# Fitting a two-helix minibinder to locust GID8

The surface this binder covers is mostly helical and largely nonpolar. Leucine, isoleucine, methionine and aromatic side chains from two distant stretches of the target chain come together there, alongside a short loop and a scattering of polar groups. The target is glucose-induced degradation protein 8 (GID8) homolog isoform X1, from Schistocerca gregaria.

Target sequence: MVPECAESEVSESDIRTLINDYFVYFGLKNVLDSFCRELRYSGAENQEYMVEERSRILDAVVRGDISGAISMLDEVDPSVTRDREVGYCLYKQALLEIIRGRRETGEILRFAREKVAPLAKTEKEEYRELERIMTLLLYEDYSESTEASLLDEERREKTAQVVNNALLRRLKKRDQALLVTLMKMLLWAQNEMVENGSRVPGGEMLAESLSESHRRR

The binder has 71 residues, arranged as two helices joined by a loop.

Starting binder: MKAEKLAKAFREFMAAAAELLKLMQRIRRQGNKSLNKEEMKEFIGKVQKFIKDAKEIFDLLKEMFEEEEEE

Predicted structure:
Amino acid sequence: MVPECAESEVSESDIRTLINDYFVYFGLKNVLDSFCRELRYSGAENQEYMVEERSRILDAVVRGDISGAISMLDEVDPSVTRDREVGYCLYKQALLEIIRGRRETGEILRFAREKVAPLAKTEKEEYRELERIMTLLLYEDYSESTEASLLDEERREKTAQVVNNALLRRLKKRDQALLVTLMKMLLWAQNEMVENGSRVPGGEMLAESLSESHRRR
Amino acid sequence: MKAEKLAKAFREFMAAAAELLKLMQRIRRQGNKSLNKEEMKEFIGKVQKFIKDAKEIFDLLKEMFEEEEEE
């Protein structure tokens, strides 16, 4: 019999390459520098990804400093903020930060009408989303609104992801880390087996198992 | 038998993916601060676990398609 061969095994070098790719993609400058130093990873290719600039912009978005993020984006590449879809996401998040900061209602309304609404398209549910955001103003305590989750800090990360993808596209790079691509491929394969359970042995049983684990919805 | 192994493998993969994503979110909430050695070892270990679980899924899928092809 053929001797047992480890060529199908993922090497330590492959793991380090995947980790570097992941930190570069997410713009985690300080973590990346620590990783490269401690593991003696050269990282010479990382210079082309503008990791430091992206890191500063994304950190600003995640902490809610959207106006600062826009200023930094305009210094790096004004075409990013001029993209309608990116602009909508950024100004929508800025509106949410103004609401979270309890600015005067007139200021909030003016910002929504002048900065956000012109970017929203009805066929993409963006205008309806804007209307939902504005319902927050009906409550003195936003936590009482059914839309209170719009103020969750986790939404900042989704906006940061949109910005990051736009920057990577402008650099003519992949729009996601290899590890994330792998996750998406496996999730797609899982969903295909659930929907087409008769194609593989036991696929129907797998579909039932996965459906039961998703009952939380 | 293989369907049960595949279902378990996907559950392990989903758990590993969720853990990895939670760690990255935690890092970003800390303002992109450097990881100490213990944190870095934890991250590397979670990536290794994630890749191991993904490889197991691919191996099981390959076996299942080869069985279907021979039928």
């Amino acid at each position: 019999m053929v001797p047992e061969c480890a060529e199908s095994e993922v090497s330590e070098s492959d793991i380090r390459t995947l980790i570097n790719d992941y930190f570069v993609y997410f713009g985690l400058k300080n973590v990346l520098d620590s990783f490269c130093r401690e593991l003696r990873y050269s990282g010479a290719e990382n210079q082309e990804y503008m990791v430091e600039e992206r890191s500063r912009i994304l950190d600003a978005v995640v902490r809610g400093d959207i106006s600062g993020a826009i200023s930094m984006l305009d210094e790096v590449d004004p075409s990013v903020t001029r993209d309608r879809e990116v602009g909508y996401c950024l100004y929508k998040q800025a509106l949410l930060e103004i609401i979270r900061g309890r600015r005067e209602t007139g200021e909030i309304l003016r910002f929504a009408r002048e900065k956000v609404a012109p970017l929203a398209k009805t066929e993409k549910e963006e205008y309806r989303e804007l209307e939902r955001i504005m319902t927050l103003l009906l409550y003195e305590d936003y936590s009482e609104s059914t839309e209170a989750s719009l103020l969750d800090e986790e939404r900042r990360e989704k906006t940061a992801q949109v910005v990051n993808n736009a920057l990577l596209r402008r650099l003519k790079k992949r729009d996601q880390a290899l590890l994330v691509t792998l996750m998406k491929m496996l999730l797609w394969a899982q969903n295909e087996m659930v929907e087409n359970g008769s194609r593989v042995p036991g696929g129907e049983m797998l579909a039932e198992s996965l459906s039961e684990s998703h009952r939380r919805r | 038998m293989k369907a049960e192994k595949l279902a378990k493998a996907f559950r392990e993969f989903m758990a590993a993916a969720a853990e990895l994503l939670k760690l990255m979110q935690r890092i970003r909430r800390q303002g992109n601060k450097s990881l100490n050695k213990e944190e870095m070892k934890e991250f590397i270990g979670k990536v290794q676990k994630f890749i191991k679980d993904a490889k197991e899924i691919f191996d099981l899928l390959k076996e299942m398609f080869e069985e279907e092809e021979e039928e």

Every structure here is a computed model, and every gain or loss in binding is a prediction, not a measurement. Mutations are always in the binder, and each mutant is compared with its parent, the best design up to that point.

## 1. L35W/V47H

Problem: What happens when L35W/V47H puts tryptophan in the loop and histidine in helix 2?

Solution: The pair is predicted to weaken binding greatly, so the parent stays. Binder L35 originally rests against target V31, and binder V47 against target I15, I19 and L179. The mutant cannot be placed reliably on the target. Histidine may be too large and polar for that greasy cluster, but the bulky tryptophan could also be responsible.

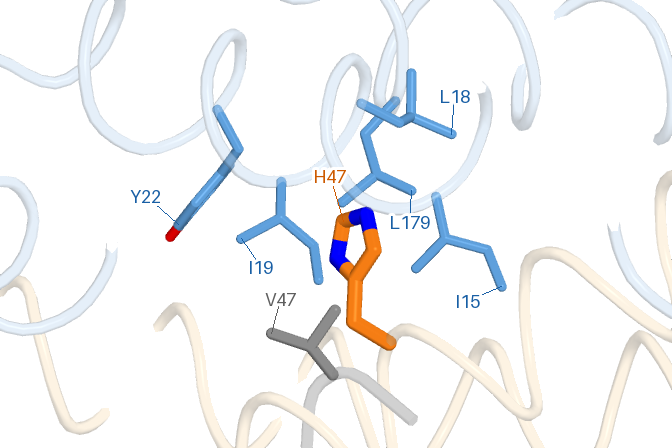
V47H near target I15, I19 and L179, with the old side chain gray, the new one orange and target residues blue. These views use one predicted model apiece and draw its polar contacts as dashes; the text counts only contacts that most of the models share.

## 2. A3F

Problem: How does A3F, a large ring near the start of helix 1, affect binding?

Solution: It is predicted to weaken binding and is dropped. Alanine only grazes target P201, whereas phenylalanine reaches target M205 and L206. Binder R28 also gains a salt bridge to target D59. These added contacts do not explain the loss.

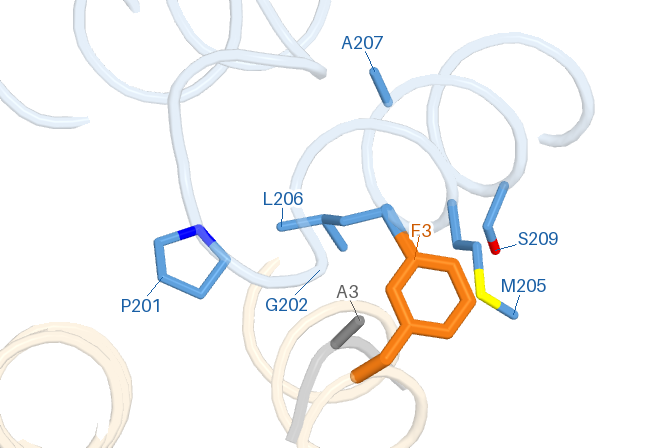
A3F beside target P201, M205 and L206.

## 3. Q48L

Problem: Does it matter if Q48L replaces a polar side chain in helix 2 with a nonpolar one?

Solution: Predicted binding stays about the same, and the parent is kept. Leucine preserves glutamine's contact with target I15 but gives up its hydrogen bond to target E12. That bond probably adds little, as is common where water can supply an alternative partner.

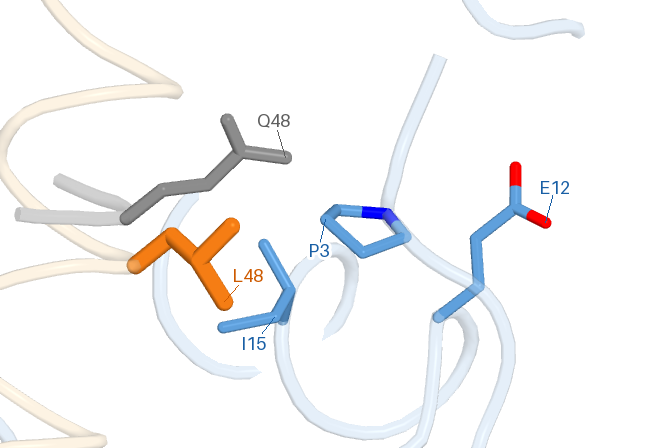
Q48L with target P3, E12 and I15.

## 4. L20K/L61V

Problem: What comes of L20K/L61V, which replaces a leucine in each helix?

Solution: This mutant is predicted to weaken binding sharply and is discarded. In the parent, binder L20 meets target M183 and binder L61 meets target M193. The mutant has no dependable bound arrangement to inspect. Burying lysine's charge may be costly, and valine has less reach than leucine, but their effects cannot be separated.

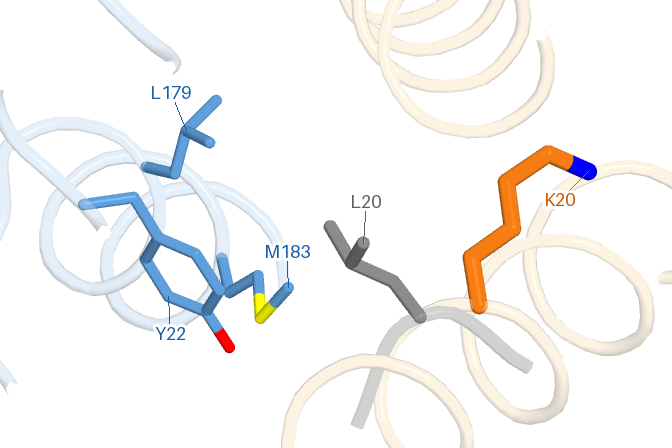
L20K laid onto the parent's pose, near target Y22, L179 and M183.

## 5. M40Q

Problem: What does M40Q do by putting an amide early in helix 2?

Solution: The swap is predicted to weaken binding, so methionine stays. It lies against target S34 and F35. Glutamine keeps the F35 contact and forms a hydrogen bond to the backbone of target S34. The new bond may not repay the cost of stripping water from an amide in partly nonpolar surroundings.

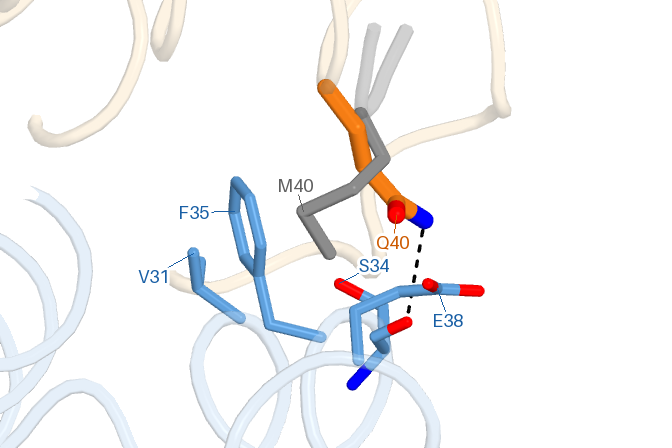
M40Q among target V31, S34, F35 and E38.

## 6. Q25K/N32W

Problem: How does the binder fare with Q25K/N32W, in helix 1 and the loop?

Solution: Together they are predicted to weaken binding, and neither is kept. Binder N32 touches target L28 and N30 and makes hydrogen bonds to target S55 and the N30 backbone. Tryptophan retains only the bond from its own backbone to target N30. At binder position 25, lysine loses a faint contact with target E157. The lost loop network seems the likelier cause, though it is not isolated.

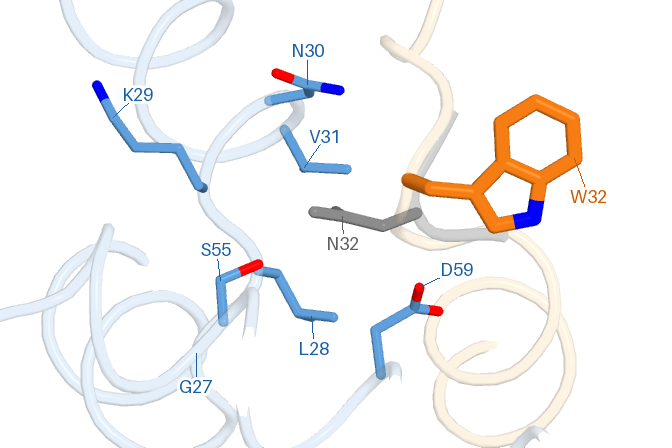
N32W near target L28, N30 and S55.

## 7. E4I/A17V

Problem: What is the effect of E4I/A17V, which makes helix 1 greasier?

Solution: No real change in binding is predicted, and the parent stands. Isoleucine reaches target M205, where glutamate has no lasting partner, while valine loses alanine's marginal contact with target M183. Elsewhere, binder M14 gains target Q190 and binder L6 loses target M193. The gains and losses may simply cancel.

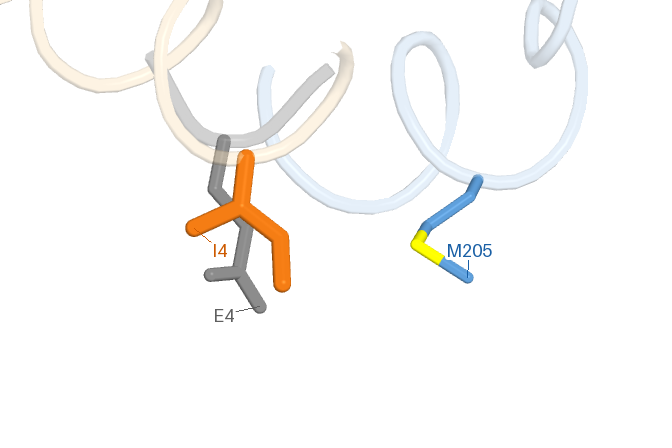
E4I next to target M205.

## 8. F10L

Problem: What follows when F10L trades a ring in helix 1 for a branched side chain?

Solution: Leucine is predicted to weaken binding and is not adopted. It keeps phenylalanine's contacts with target Q190 and M193 and adds target L206, so the contacts alone do not account for the result.

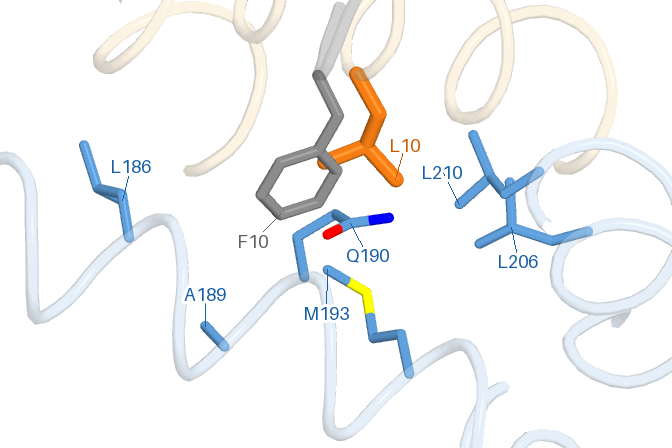
F10L with target Q190, M193 and L206.

## 9. M40F

Problem: How does M40F, an aromatic ring early in helix 2, compare with the parent?

Solution: Phenylalanine is predicted to strengthen binding, and this mutant becomes the parent. The ring keeps methionine's neighbors, target S34 and F35, and also reaches target F23, V31, E38 and L39. A broad, rigid, nonpolar side chain probably fills this patch more completely, a reading that also fits the poorer result with glutamine.

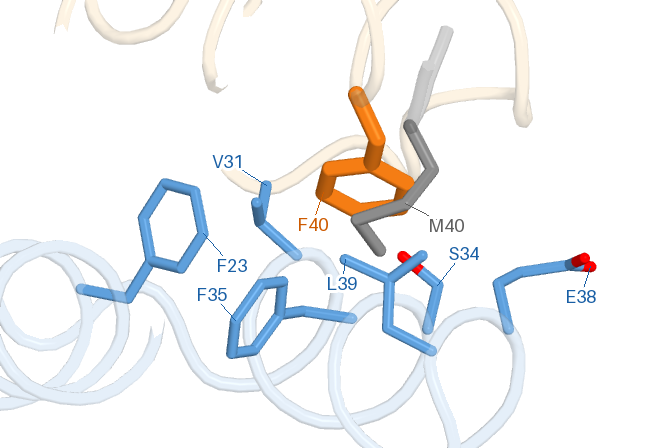
M40F among target F23, V31, S34, F35, E38 and L39.

## 10. F43Q/F50K

Problem: What if F43Q/F50K makes two aromatic positions in helix 2 polar?

Solution: The combination is predicted to weaken binding severely and is rejected. Binder F43 sits against target I19, Y22 and F23, and binder F50 against target L179, L182 and M183. Neither replacement holds a steady contact, and the binder shifts on the target. The rings appear to tie helix 2 to both stretches of the site, though this pair cannot show how much each contributes.

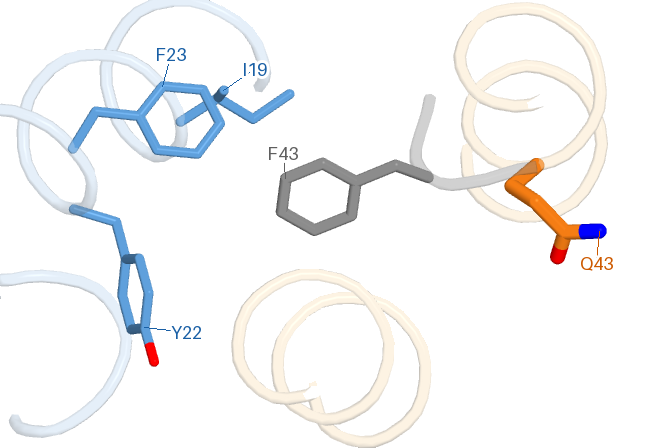
F43Q near target I19, Y22 and F23.

## 11. L61W

Problem: Does L61W, a larger side chain late in helix 2, change anything?

Solution: Binding is predicted to hold roughly level, so leucine remains. Tryptophan turns glancing contacts with target A189 and M193 into fuller ones. However, binder A54 and I57 lose target L182 and L186, respectively, which may offset the gain.

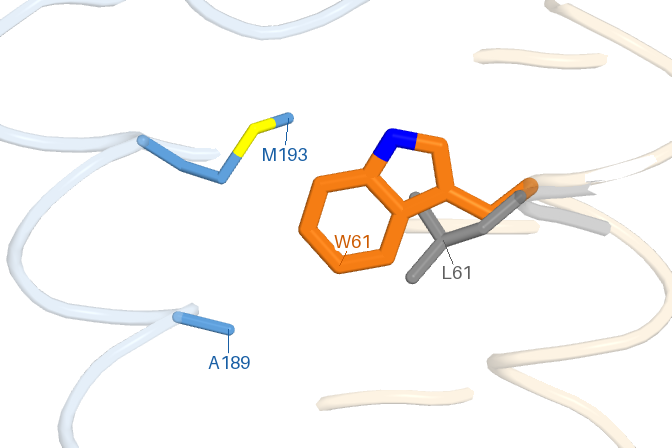
L61W beside target A189 and M193, with the parent laid onto the new pose.

## 12. F50K

Problem: What does F50K do in helix 2 on its own?

Solution: Alone, it is still predicted to weaken binding greatly, and the parent is retained. The ring's contacts with target L179, L182 and M183 vanish, and lysine finds no stable partner. The binder shifts, moving its L20 from target M183 to target L18 and I19. This nonpolar patch seems unable to accommodate a charge in place of the ring.

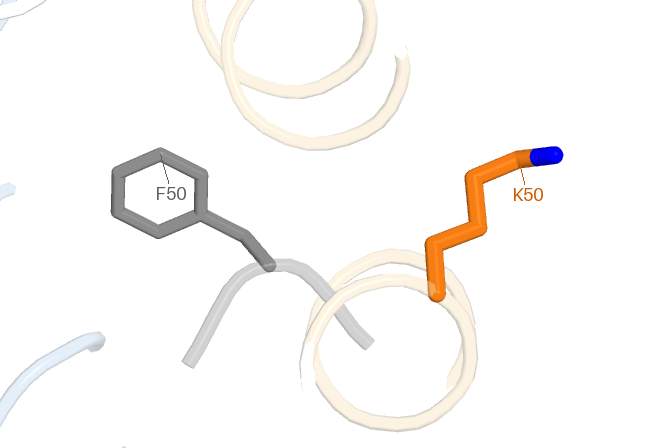
F50K with the parent laid onto the new pose and no target residue near enough to draw.

## 13. Q25I/K55M

Problem: Where does Q25I/K55M lead, with a new nonpolar side chain on each helix?

Solution: It leaves predicted binding essentially unchanged and is not carried forward. Binder position 25 has no lasting target contact either way, and methionine at 55 only brushes target S8 and V10, as lysine does. Hydrophobic side chains presumably offer little when they bury so little of the target.

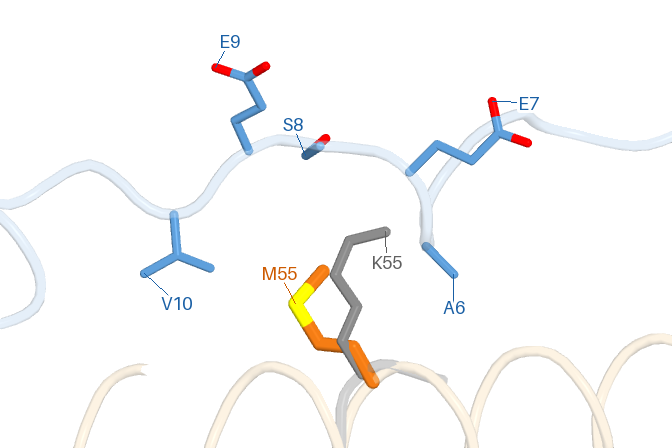
K55M near target S8 and V10.

## 14. F13L/A17R

Problem: What results when F13L/A17R shrinks one side chain in helix 1 and lengthens another a turn away?

Solution: These mutations are predicted to strengthen binding, and both join M40F in the new parent. Leucine keeps phenylalanine's contact with target L186, while arginine lies against target M183, which alanine hardly reaches. Binder F50 also trades target L179 for L186. Arginine's long hydrocarbon stem may supply packing while its charged tip stays in water, but neither mutation can take the credit alone.

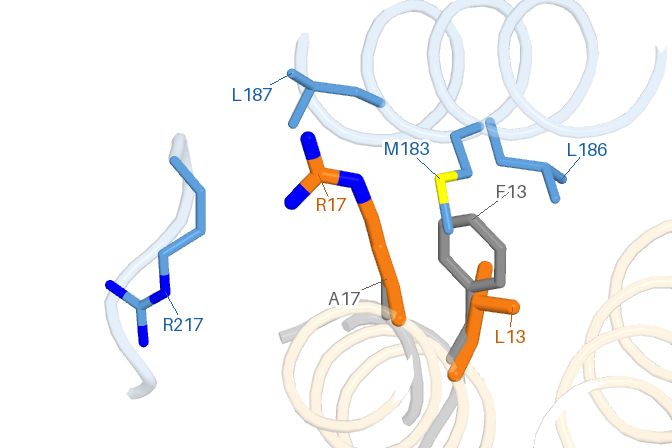
F13L/A17R with target M183, L186, L187 and R217.

## 15. Q48K

Problem: How does a positive charge in helix 2, from Q48K, play out?

Solution: The prediction is about the same binding, so glutamine stays. Lysine maintains the contact with target I15 and adds a salt bridge to target E12. Together with Q48L, this suggests that pairing with E12 from here is worth little.

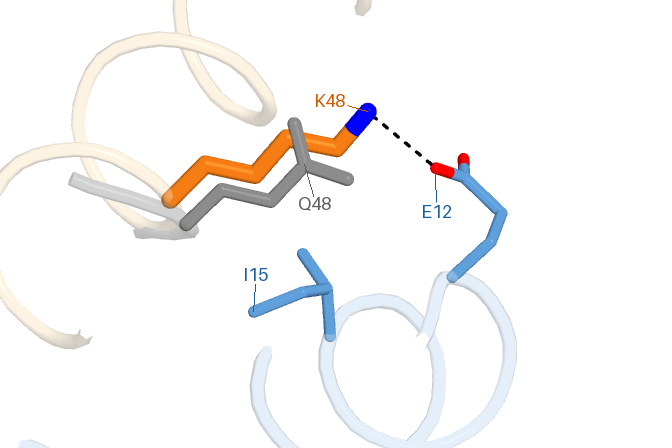
Q48K beside target E12 and I15.

## 16. F10E/K41E

Problem: What happens when F10E/K41E places a glutamate on each helix?

Solution: Modelled binding scarcely changes, and the parent is kept. Binder F10 touches target A189, Q190 and M193, whereas glutamate only forms a hydrogen bond to Q190. Binder position 41, previously without a steady partner, brings a like charge close to target E12. The binder shifts, with its R17 reaching target L187 and its F43 reaching target L179. These contacts may compensate, though it is unclear why this pair is tolerated when F10L is not.

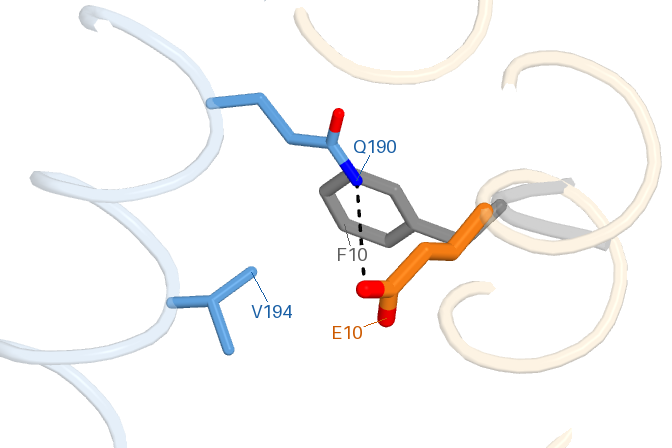
F10E near target Q190 and V194, with the parent laid onto the new pose.

## 17. R17W

Problem: How does helix 1 respond when R17W exchanges a flexible, charged side chain for an aromatic one?

Solution: Tryptophan is predicted to weaken binding, so arginine remains. The ring keeps the contact with target M183 and adds target V180. Meanwhile, binder F10, M14 and L20 lose target M193, Q190 and M183, respectively. Its rigid bulk may disturb how the rest of the helix sits.

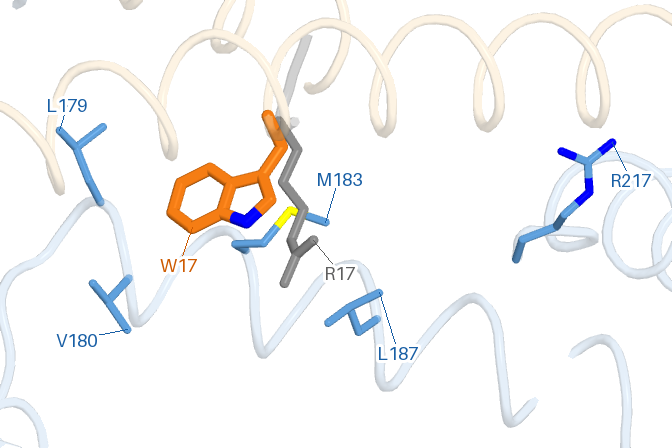
R17W among target V180, M183 and L187.

## 18. A7L/N32H

Problem: What is the effect of A7L/N32H, in helix 1 and the loop?

Solution: The pair is predicted to weaken binding drastically and is dropped. Leucine reaches target L206, S209 and L210, where alanine has no steady contact. Histidine keeps the binder's backbone bond to target N30 and gains a hydrogen bond to target D59, but loses asparagine's bonds to target S55 and the backbone of target K29, N30 and V31. As with N32W, the broken network is a plausible cause, although A7L may contribute.

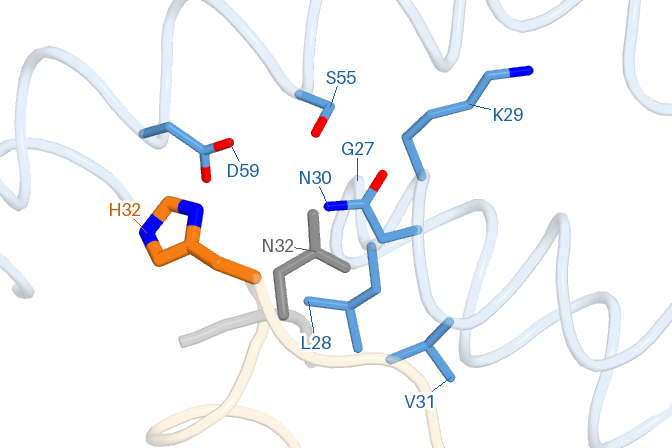
N32H near target K29, N30, V31, S55 and D59.

## What this target wants from a binder

The best design is F13L/A17R/M40F, a combination predicted to strengthen binding greatly over the starting design.

Final binder: MKAEKLAKAFRELMAARAELLKLMQRIRRQGNKSLNKEEFKEFIGKVQKFIKDAKEIFDLLKEMFEEEEEE

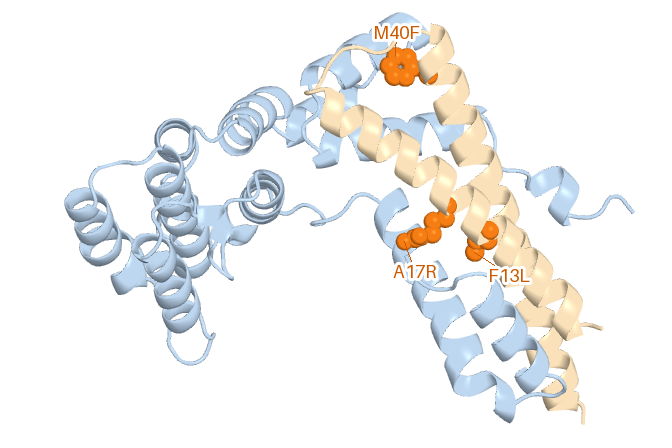
The final complex, with the target pale blue, the binder pale orange and the F13L/A17R/M40F side chains as orange spheres.

The predictions favor a hydrophobic face on binder helix 2. The clearest cases are phenylalanine at 40, covering the patch around target F23, V31 and F35, and phenylalanine at 50, against target L182, M183 and L186. Binder F43 and V47, with L20 on helix 1, also appear to need nonpolar side chains, although that evidence comes from paired mutations.

On helix 1, the models favor leucine at 13 together with arginine at 17, and prefer phenylalanine to leucine at 10, though a ring there is not indispensable. In the loop, paired mutations point to keeping N32, whose compact amide bonds to the target's backbone and S55.

The predictions argue against polar or charged groups in the hydrophobic center, tryptophan at binder position 17 and, less certainly, rings at 32. They show little benefit from a salt bridge to target E12 or extra contacts near target M205 and L206. They favor filling the main site more closely while preserving the contacts around it.